User: How can a binder cover a protein surface where greasy side chains lie among charged ones, when burying the first kind risks stripping water from the second? The target is a DUF1795 domain-containing protein from Actinomycetes, and the design is a helical minibinder of 92 residues.

Target sequence: MSLSTYWLLPPRWSSCPKEEISSILNQAFGSTGDTQDQTTADNTEQDSTSPEGGVIALAVGPIDADYDFTPTLLVLASPIPASTTPAQALADSARSMSDQVPGFRMLEDCEWPARPESSHLRTGIYIQGSVPITACQWAWIHSDGGNDFLLTATATMTTPAFGDLNDDVLAIIMSLEVRNA

Starting binder: MSRQAKFIKFLREDEGVEEMLQELHDAEPDSPIQELAEWLIELINTPEIRKVLREEGVTFLEVFEMGMLEFPEEPSPEEVIELIRSIKERFS

Here is the predicted structure of the unmutated complex.
Amino acid sequence: MSLSTYWLLPPRWSSCPKEEISSILNQAFGSTGDTQDQTTADNTEQDSTSPEGGVIALAVGPIDADYDFTPTLLVLASPIPASTTPAQALADSARSMSDQVPGFRMLEDCEWPARPESSHLRTGIYIQGSVPITACQWAWIHSDGGNDFLLTATATMTTPAFGDLNDDVLAIIMSLEVRNA
Amino acid sequence: MSRQAKFIKFLREDEGVEEMLQELHDAEPDSPIQELAEWLIELINTPEIRKVLREEGVTFLEVFEMGMLEFPEEPSPEEVIELIRSIKERFS
């Protein structure tokens, strides 16, 4: 069963079609370290559905012309292995966020008191190519009648733009629903 | 104009924040700026300071950025609380 998303985007934000997400992410951030172009025939593009996980939604915000940077909000779903508890999956994702980005500095990782319920909000900063970046990540567990997924929604923006974009990001996050398709 | 919109305008007009973030990124691990950043992050994450952030409606990032700009050395909890309240009043 694949997951689907619903959200309400403020006027300055646009949703990206699922079939274009990998290409858009690769161009926006250069290589994410996993840019494999699978050319096999069974890697078709009929609906580009990620039945067991992966990127399930991407929105892009208004470009920061001062830094030539496009803010994004990326929703990932990862199946939780049977050997891992939901609590351990949440903890591992926080460590992964810090470990995957050179120079990443975690500012906070706290319980989020609103939607998505029972989530954690993580905020960190780093420099990418001389551009100061703030990342805000909401992480929570989505259950599908016996299947658990770790969901993360990660907003990435230039640090000076945080105050301008934070209300937009919060509005999107508060409207976000993940459904079993 | 909301408080956060006023804070944004302040940050975009004050290039010191961008310079501070770049300096922090480039600094050696044992430099004074790195020590201040680590101190502030640990202090702001304490339950006492987090409670004040929630009460005043000030974000972690706001107090961290202003603290890095305003404190010449590691502040006390009371100094951080005063800063949080100053941020709220200045941009309310």

Reply: It has to match both shape and chemistry. The target's strands present nonpolar L107, I125 and I127 alongside charged R105 and E108. A helical stretch adds T159, P160 and F162, and a loop carries D66 and Y67. All structures and binding effects discussed here are computed, not measured. Each step is compared with the parent sequence, the best design up to that point.

User: What does binder mutation F64→A do?

Reply: Predicted binding is far weaker. In the parent sequence, F64 on helix 5 rests against target L107 and I125; with alanine, no reliable bound arrangement emerges. Trimming the ring to a methyl group probably leaves a hole over these nonpolar residues. F64 stays.

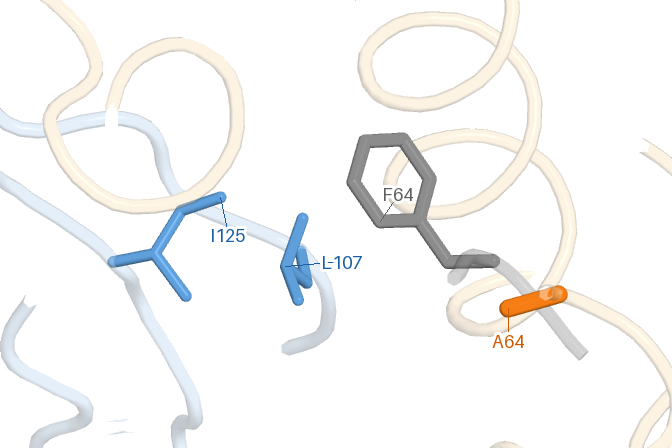
F64→A laid onto the parent's pose, with the old side chain gray, the new one orange, and target L107 and I125 blue. In every panel, a dashed line is a polar contact in that particular model; the text goes by what most predictions agree on, which may be fewer bonds.

User: And F60→V, on the same helix?

Reply: This variant is expected to be a much stronger binder. Valine touches target L107 and E108, just as phenylalanine does. Elsewhere, binder R12 gains contact with target P160, while binder E18 stops leaning on target Y67. The smaller side chain may fit a tight space better while remaining nonpolar. V60 enters the parent sequence.

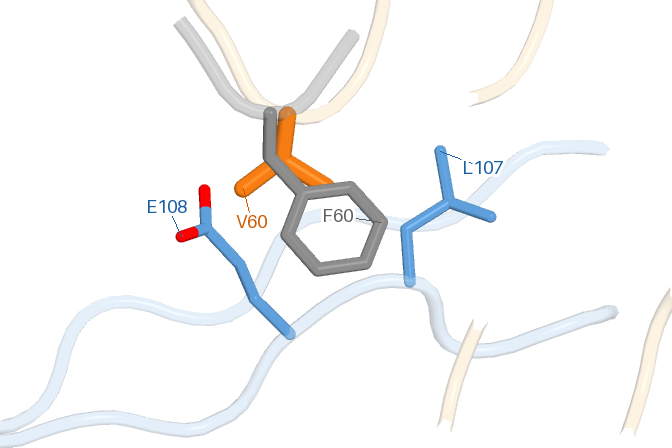
F60→V beside target L107 and E108.

User: What about A37→S together with I41→E?

Reply: The pair is predicted to be severely damaging. On helix 3, A37 lies against target R105, and I41 covers both R105 and L107. The variant cannot be placed on the target with confidence. Putting a carboxylate against a leucine is a plausible cause, but this step does not separate the two mutations. Neither is kept.

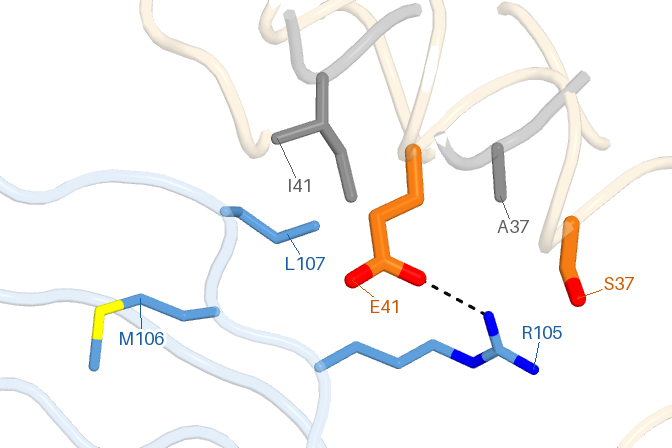
A37→S and I41→E with target R105, M106 and L107.

User: How does E38→D fare?

Reply: Predicted binding is essentially unchanged. E38 on helix 3 only grazes target R105, whereas the shorter aspartate forms a salt bridge with it. The attraction may do little more than repay the cost of taking water from both charges. The parent sequence keeps E38.

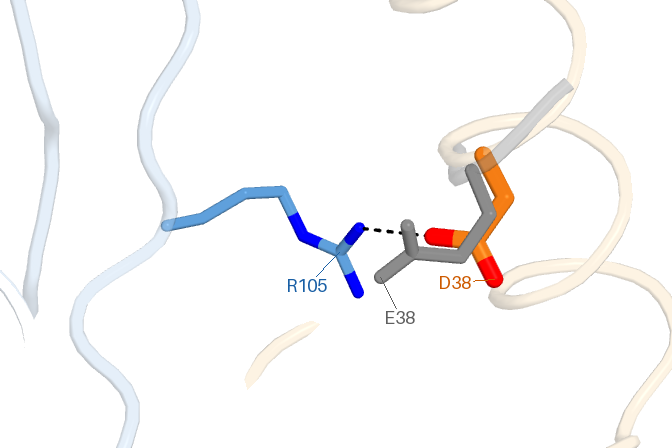
E38→D next to target R105.

User: What happens with L61→E?

Reply: It is expected to be a far weaker binder. L61 on helix 5 nestles among target T134, T159 and F162, and the glutamate variant has no dependable docked position. Leucine can lose its surrounding water cheaply, whereas glutamate would probably bury a charge with no positive partner. L61 is retained.

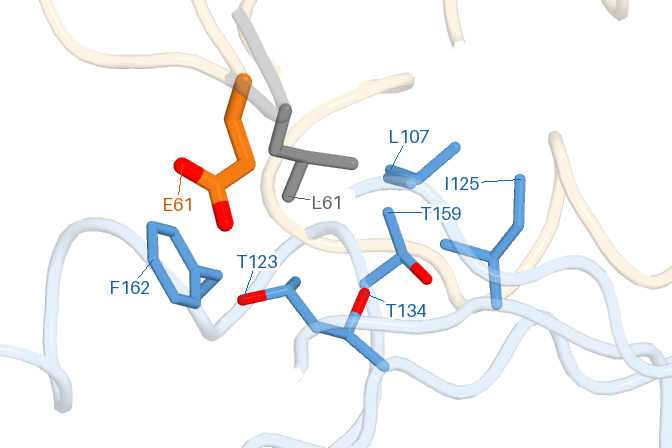
L61→E laid onto the parent's pose, among target L107, T123, I125, T134, T159 and F162.

User: And E65→L, a turn further along?

Reply: Predicted binding is stronger. Both side chains merely brush target T159, so their own contacts do not explain the gain. Elsewhere, binder L11 now meets target P160, and binder E18 settles against target Y67 again. Removing a charge at the rim may help neighbouring residues seat themselves. L65 is carried forward with V60.

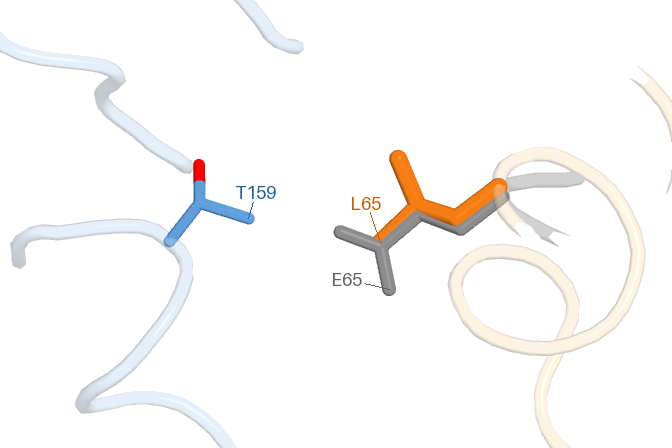
E65→L near target T159.

User: What do L21→P and L61→H do together?

Reply: They are predicted to be very damaging. Proline on helix 2 presses on target I127 and P132, which L21 only skims in this parent. Histidine stays against target F162 and hydrogen-bonds to T134, but leaves T159. Binder L11 also loses target P160, and binder E18 loses its hold on target Y67. Proline could distort its helix, and a polar ring could suit leucine's niche poorly; either or both may be responsible. Both are dropped.

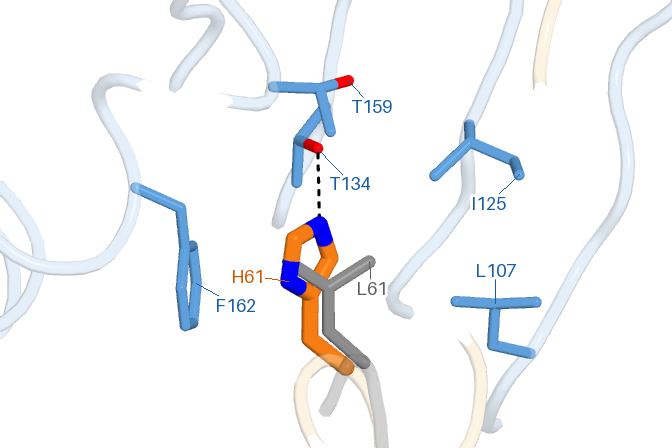
L61→H among target L107, I125, T134, T159 and F162.

User: What about V60→W?

Reply: Predicted binding is much weaker. Valine sits against target L107 and E108, while tryptophan leaves the complex without a trustworthy arrangement. Since valine also outperforms phenylalanine, the likely reading is that this space is too cramped to suit an aromatic ring. V60 remains.

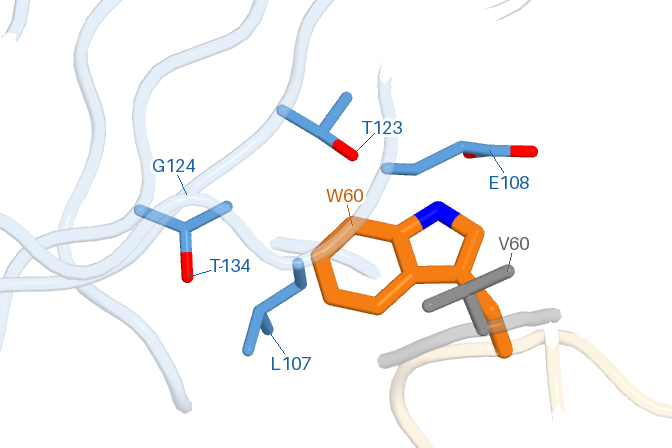
V60→W with target L107, E108, T123, G124 and T134.

User: On helix 1, how do I8→A and L11→M fare?

Reply: Together they are predicted to be advantageous. I8 contacts target G163 and D164, while alanine keeps only G163. Methionine preserves L11's contact with target P160 and extends to T159, and binder N45 gains contact with target E108. Less bulk at one position and more reach at the other may fit the target's helical stretch better, though neither can be credited alone. Both join the parent sequence.

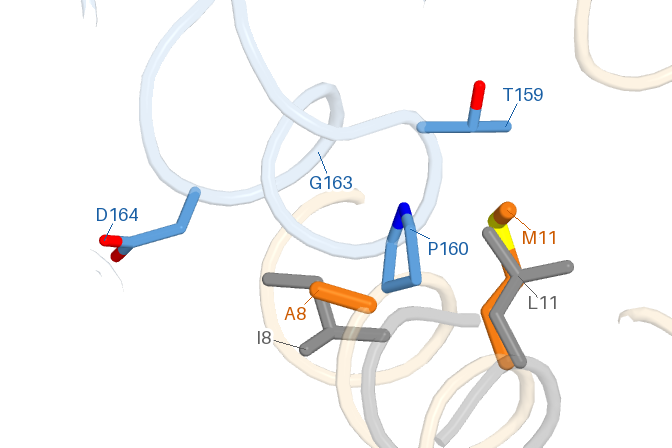
I8→A and L11→M beside target T159, P160, G163 and D164.

User: And L21→M with H25→K, on helix 2?

Reply: The pair is predicted to be tolerated, with no clear gain. Methionine trades leucine's contact with target T159 for I125, Y126, I127 and P132. H25 rests on target I127, whereas lysine only skirts P102, G103 and I127. Binder A8 and L24 also lose target G163 and R105, respectively. Gains and losses may cancel, and the parent sequence stands.

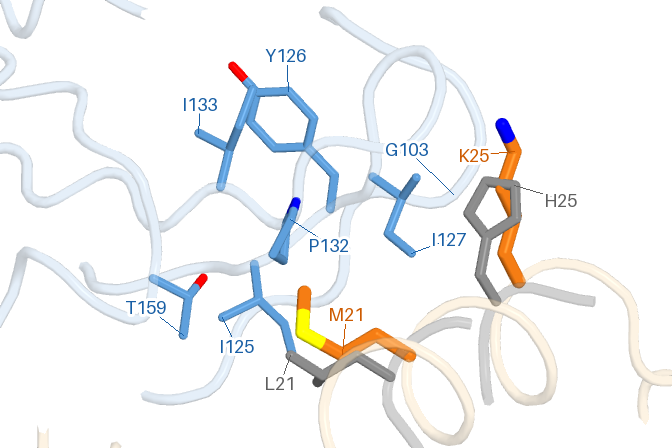
L21→M and H25→K with target G103, I125, Y126, I127, P132, I133 and T159.

User: What does H25→Y do alone?

Reply: Predicted binding stays about level. Tyrosine keeps histidine's contact with target I127 and adds G103. Either ring seems able to cover the isoleucine, and the extra touch brings no evident benefit. H25 stays.

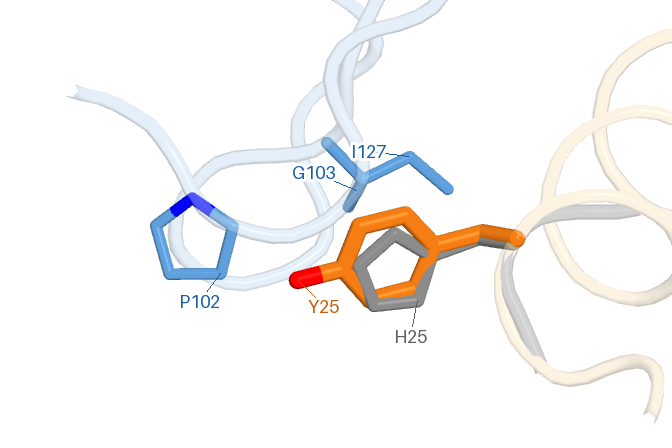
H25→Y near target P102, G103 and I127.

User: What about F64→L?

Reply: This is expected to be a much weaker binder. Leucine still reaches target L107 but misses I125. Binder A8 and N45 lose contact with target G163 and E108, and binder E18 loses its hydrogen bond to target Y67. Taken with the alanine result, this suggests that being nonpolar is insufficient and that the ring's span matters. F64 is kept.

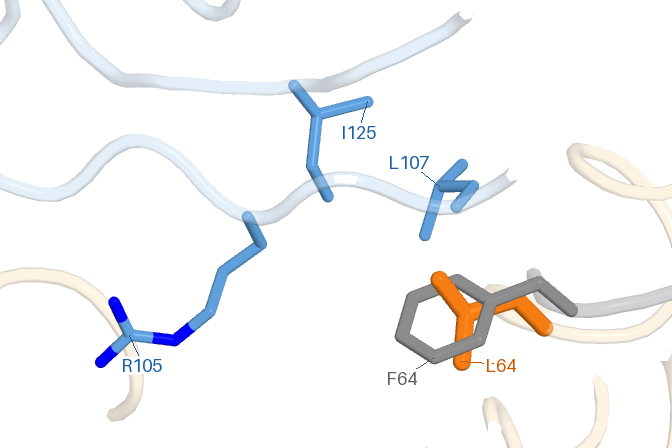
F64→L with target R105, L107 and I125.

User: How does A37→D turn out?

Reply: Predicted binding is weaker. Aspartate turns alanine's simple contact with target R105 into a salt bridge, but binder I41 loses that arginine. Binder N45 and L61 also part from target E108 and T134. The ion pair may come at the expense of the close fit around it. A37 stays.

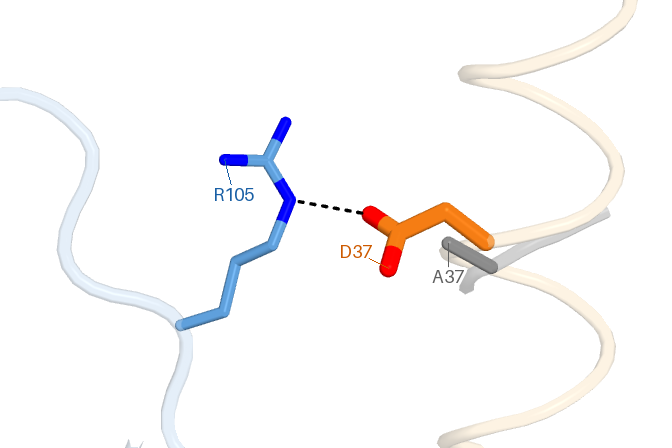
A37→D beside target R105.

User: And L65→K?

Reply: It is predicted to be highly damaging. Lysine, like leucine, hardly reaches target T159, and the only contact lost is between binder L61 and target T134. That explains little of so large an effect. Leucine does outperform both glutamate and lysine, hinting that either charge is unwelcome beside the nonpolar face of helix 5. L65 remains.

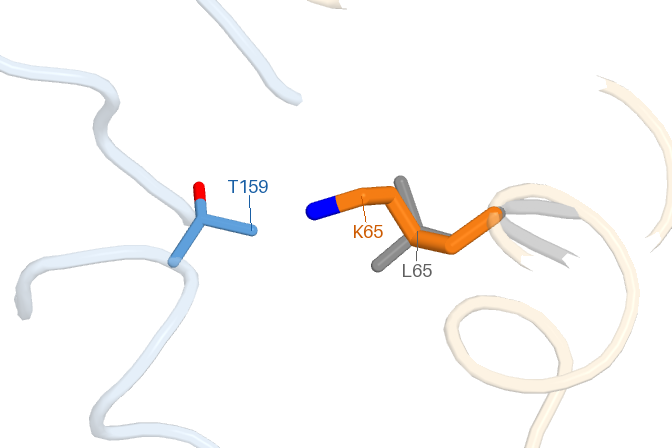
L65→K near target T159.

User: What happens with L24→Y and T59→M?

Reply: The variant is expected to be a weaker binder. Tyrosine on helix 2 keeps leucine's contact with target R105 and adds a hydrogen bond, while methionine, in a loop, lies against target F162 as threonine does. Binder L21 gains target P132, but binder E18 loses its hydrogen bond to target Y67, and binder N45 its contact with target E108. The added bulk may shift the binder, with each mutation's share unknown. Neither is adopted.

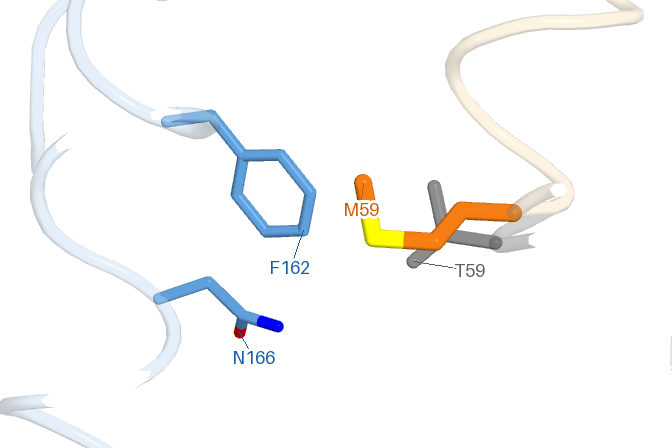
T59→M beside target F162 and N166.

User: What about S31→E?

Reply: It is predicted to be tolerated, leaving binding about the same. Neither residue at this loop position makes lasting contact with the target, so the new charge probably stays in water. Binder N45 loses contact with target E108, at no apparent cost. The parent sequence keeps S31.

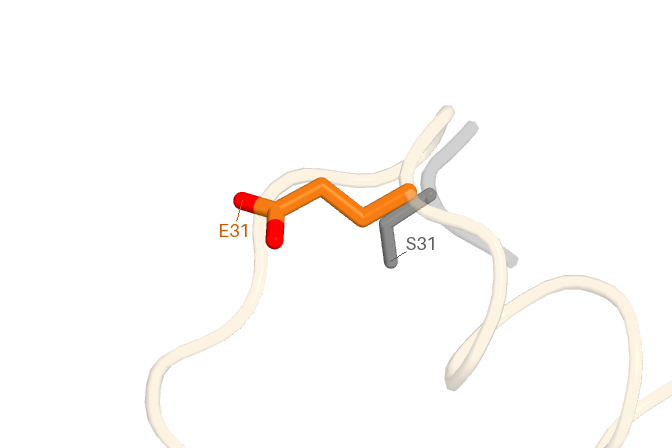
S31→E, with no target residue close enough to be drawn.

User: And A37→E with T59→N?

Reply: Predicted binding is weaker for this pair. Glutamate keeps alanine's contact with target R105 and adds a salt bridge, and asparagine replaces threonine against target F162. The backbone of binder L24 gains a hydrogen bond to R105, but binder I41 loses that arginine, and binder N45 loses target E108. The resemblance to A37→D points toward the acid, although T59→N may contribute. Neither is kept.

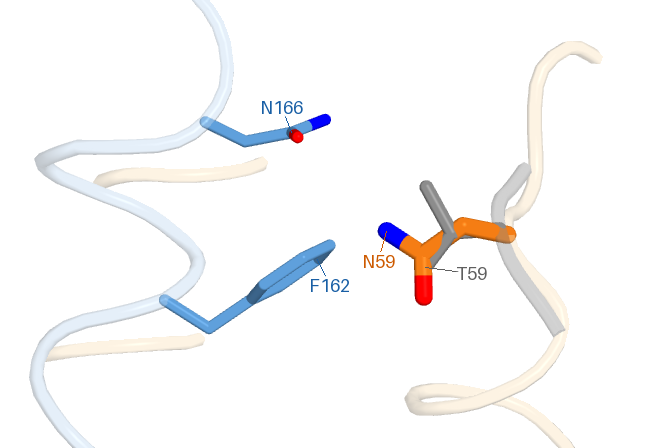
T59→N beside target F162 and N166.

User: Which design comes out best overall?

Reply: The one carrying I8→A, L11→M, F60→V and E65→L. Its predicted binding is far stronger than that of the starting design, and its interface is modelled with confidence.

Final binder: MSRQAKFAKFMREDEGVEEMLQELHDAEPDSPIQELAEWLIELINTPEIRKVLREEGVTVLEVFLMGMLEFPEEPSPEEVIELIRSIKERFS

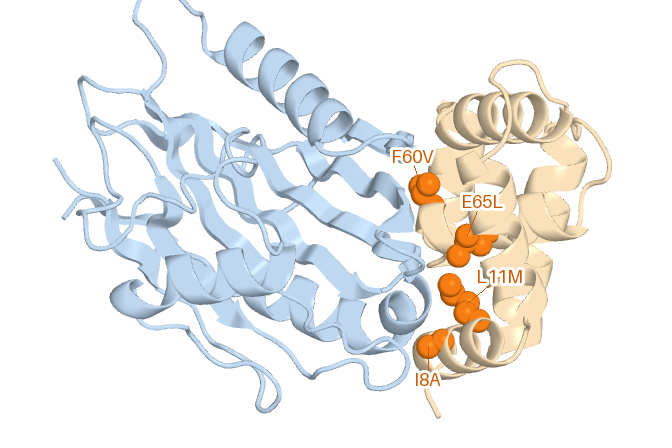
The whole final complex, with the target pale blue, the binder pale orange, and the side chains that differ from the start as orange spheres.

User: So what does this target want from a binder?

Reply: The predictions favor a nonpolar centre of well-matched sizes on binder helix 5: compact V60 against target L107 and E108, L61 against T134, T159 and F162, and aromatic F64 spanning L107 and I125. Beside them, position 65 does better with leucine than with either charge tried. On helix 3, they favor small A37 and nonpolar I41 over target R105 and L107. On helix 1, they favor the pairing of small A8 and flexible M11 along target T159, P160 and G163.

Polar contacts surround this centre in the model, though no step mutates them. Binder R12 pairs with target D64 and D66, and binder R50 with target E108. Binder E18, Q34 and N45 hydrogen-bond to target Y67, R105 and the backbone of L107, respectively. Binder positions 25, 31 and 38 appear more forgiving.

The predictions argue against aromatic bulk at binder position 60, smaller side chains at 64, and charge at 61 or 65. Glutamate at 41 and proline at 21 are suspect, though seen only in pairs. They also disfavor an acid at 37, where a new salt bridge seems a poor trade for the fit it disturbs.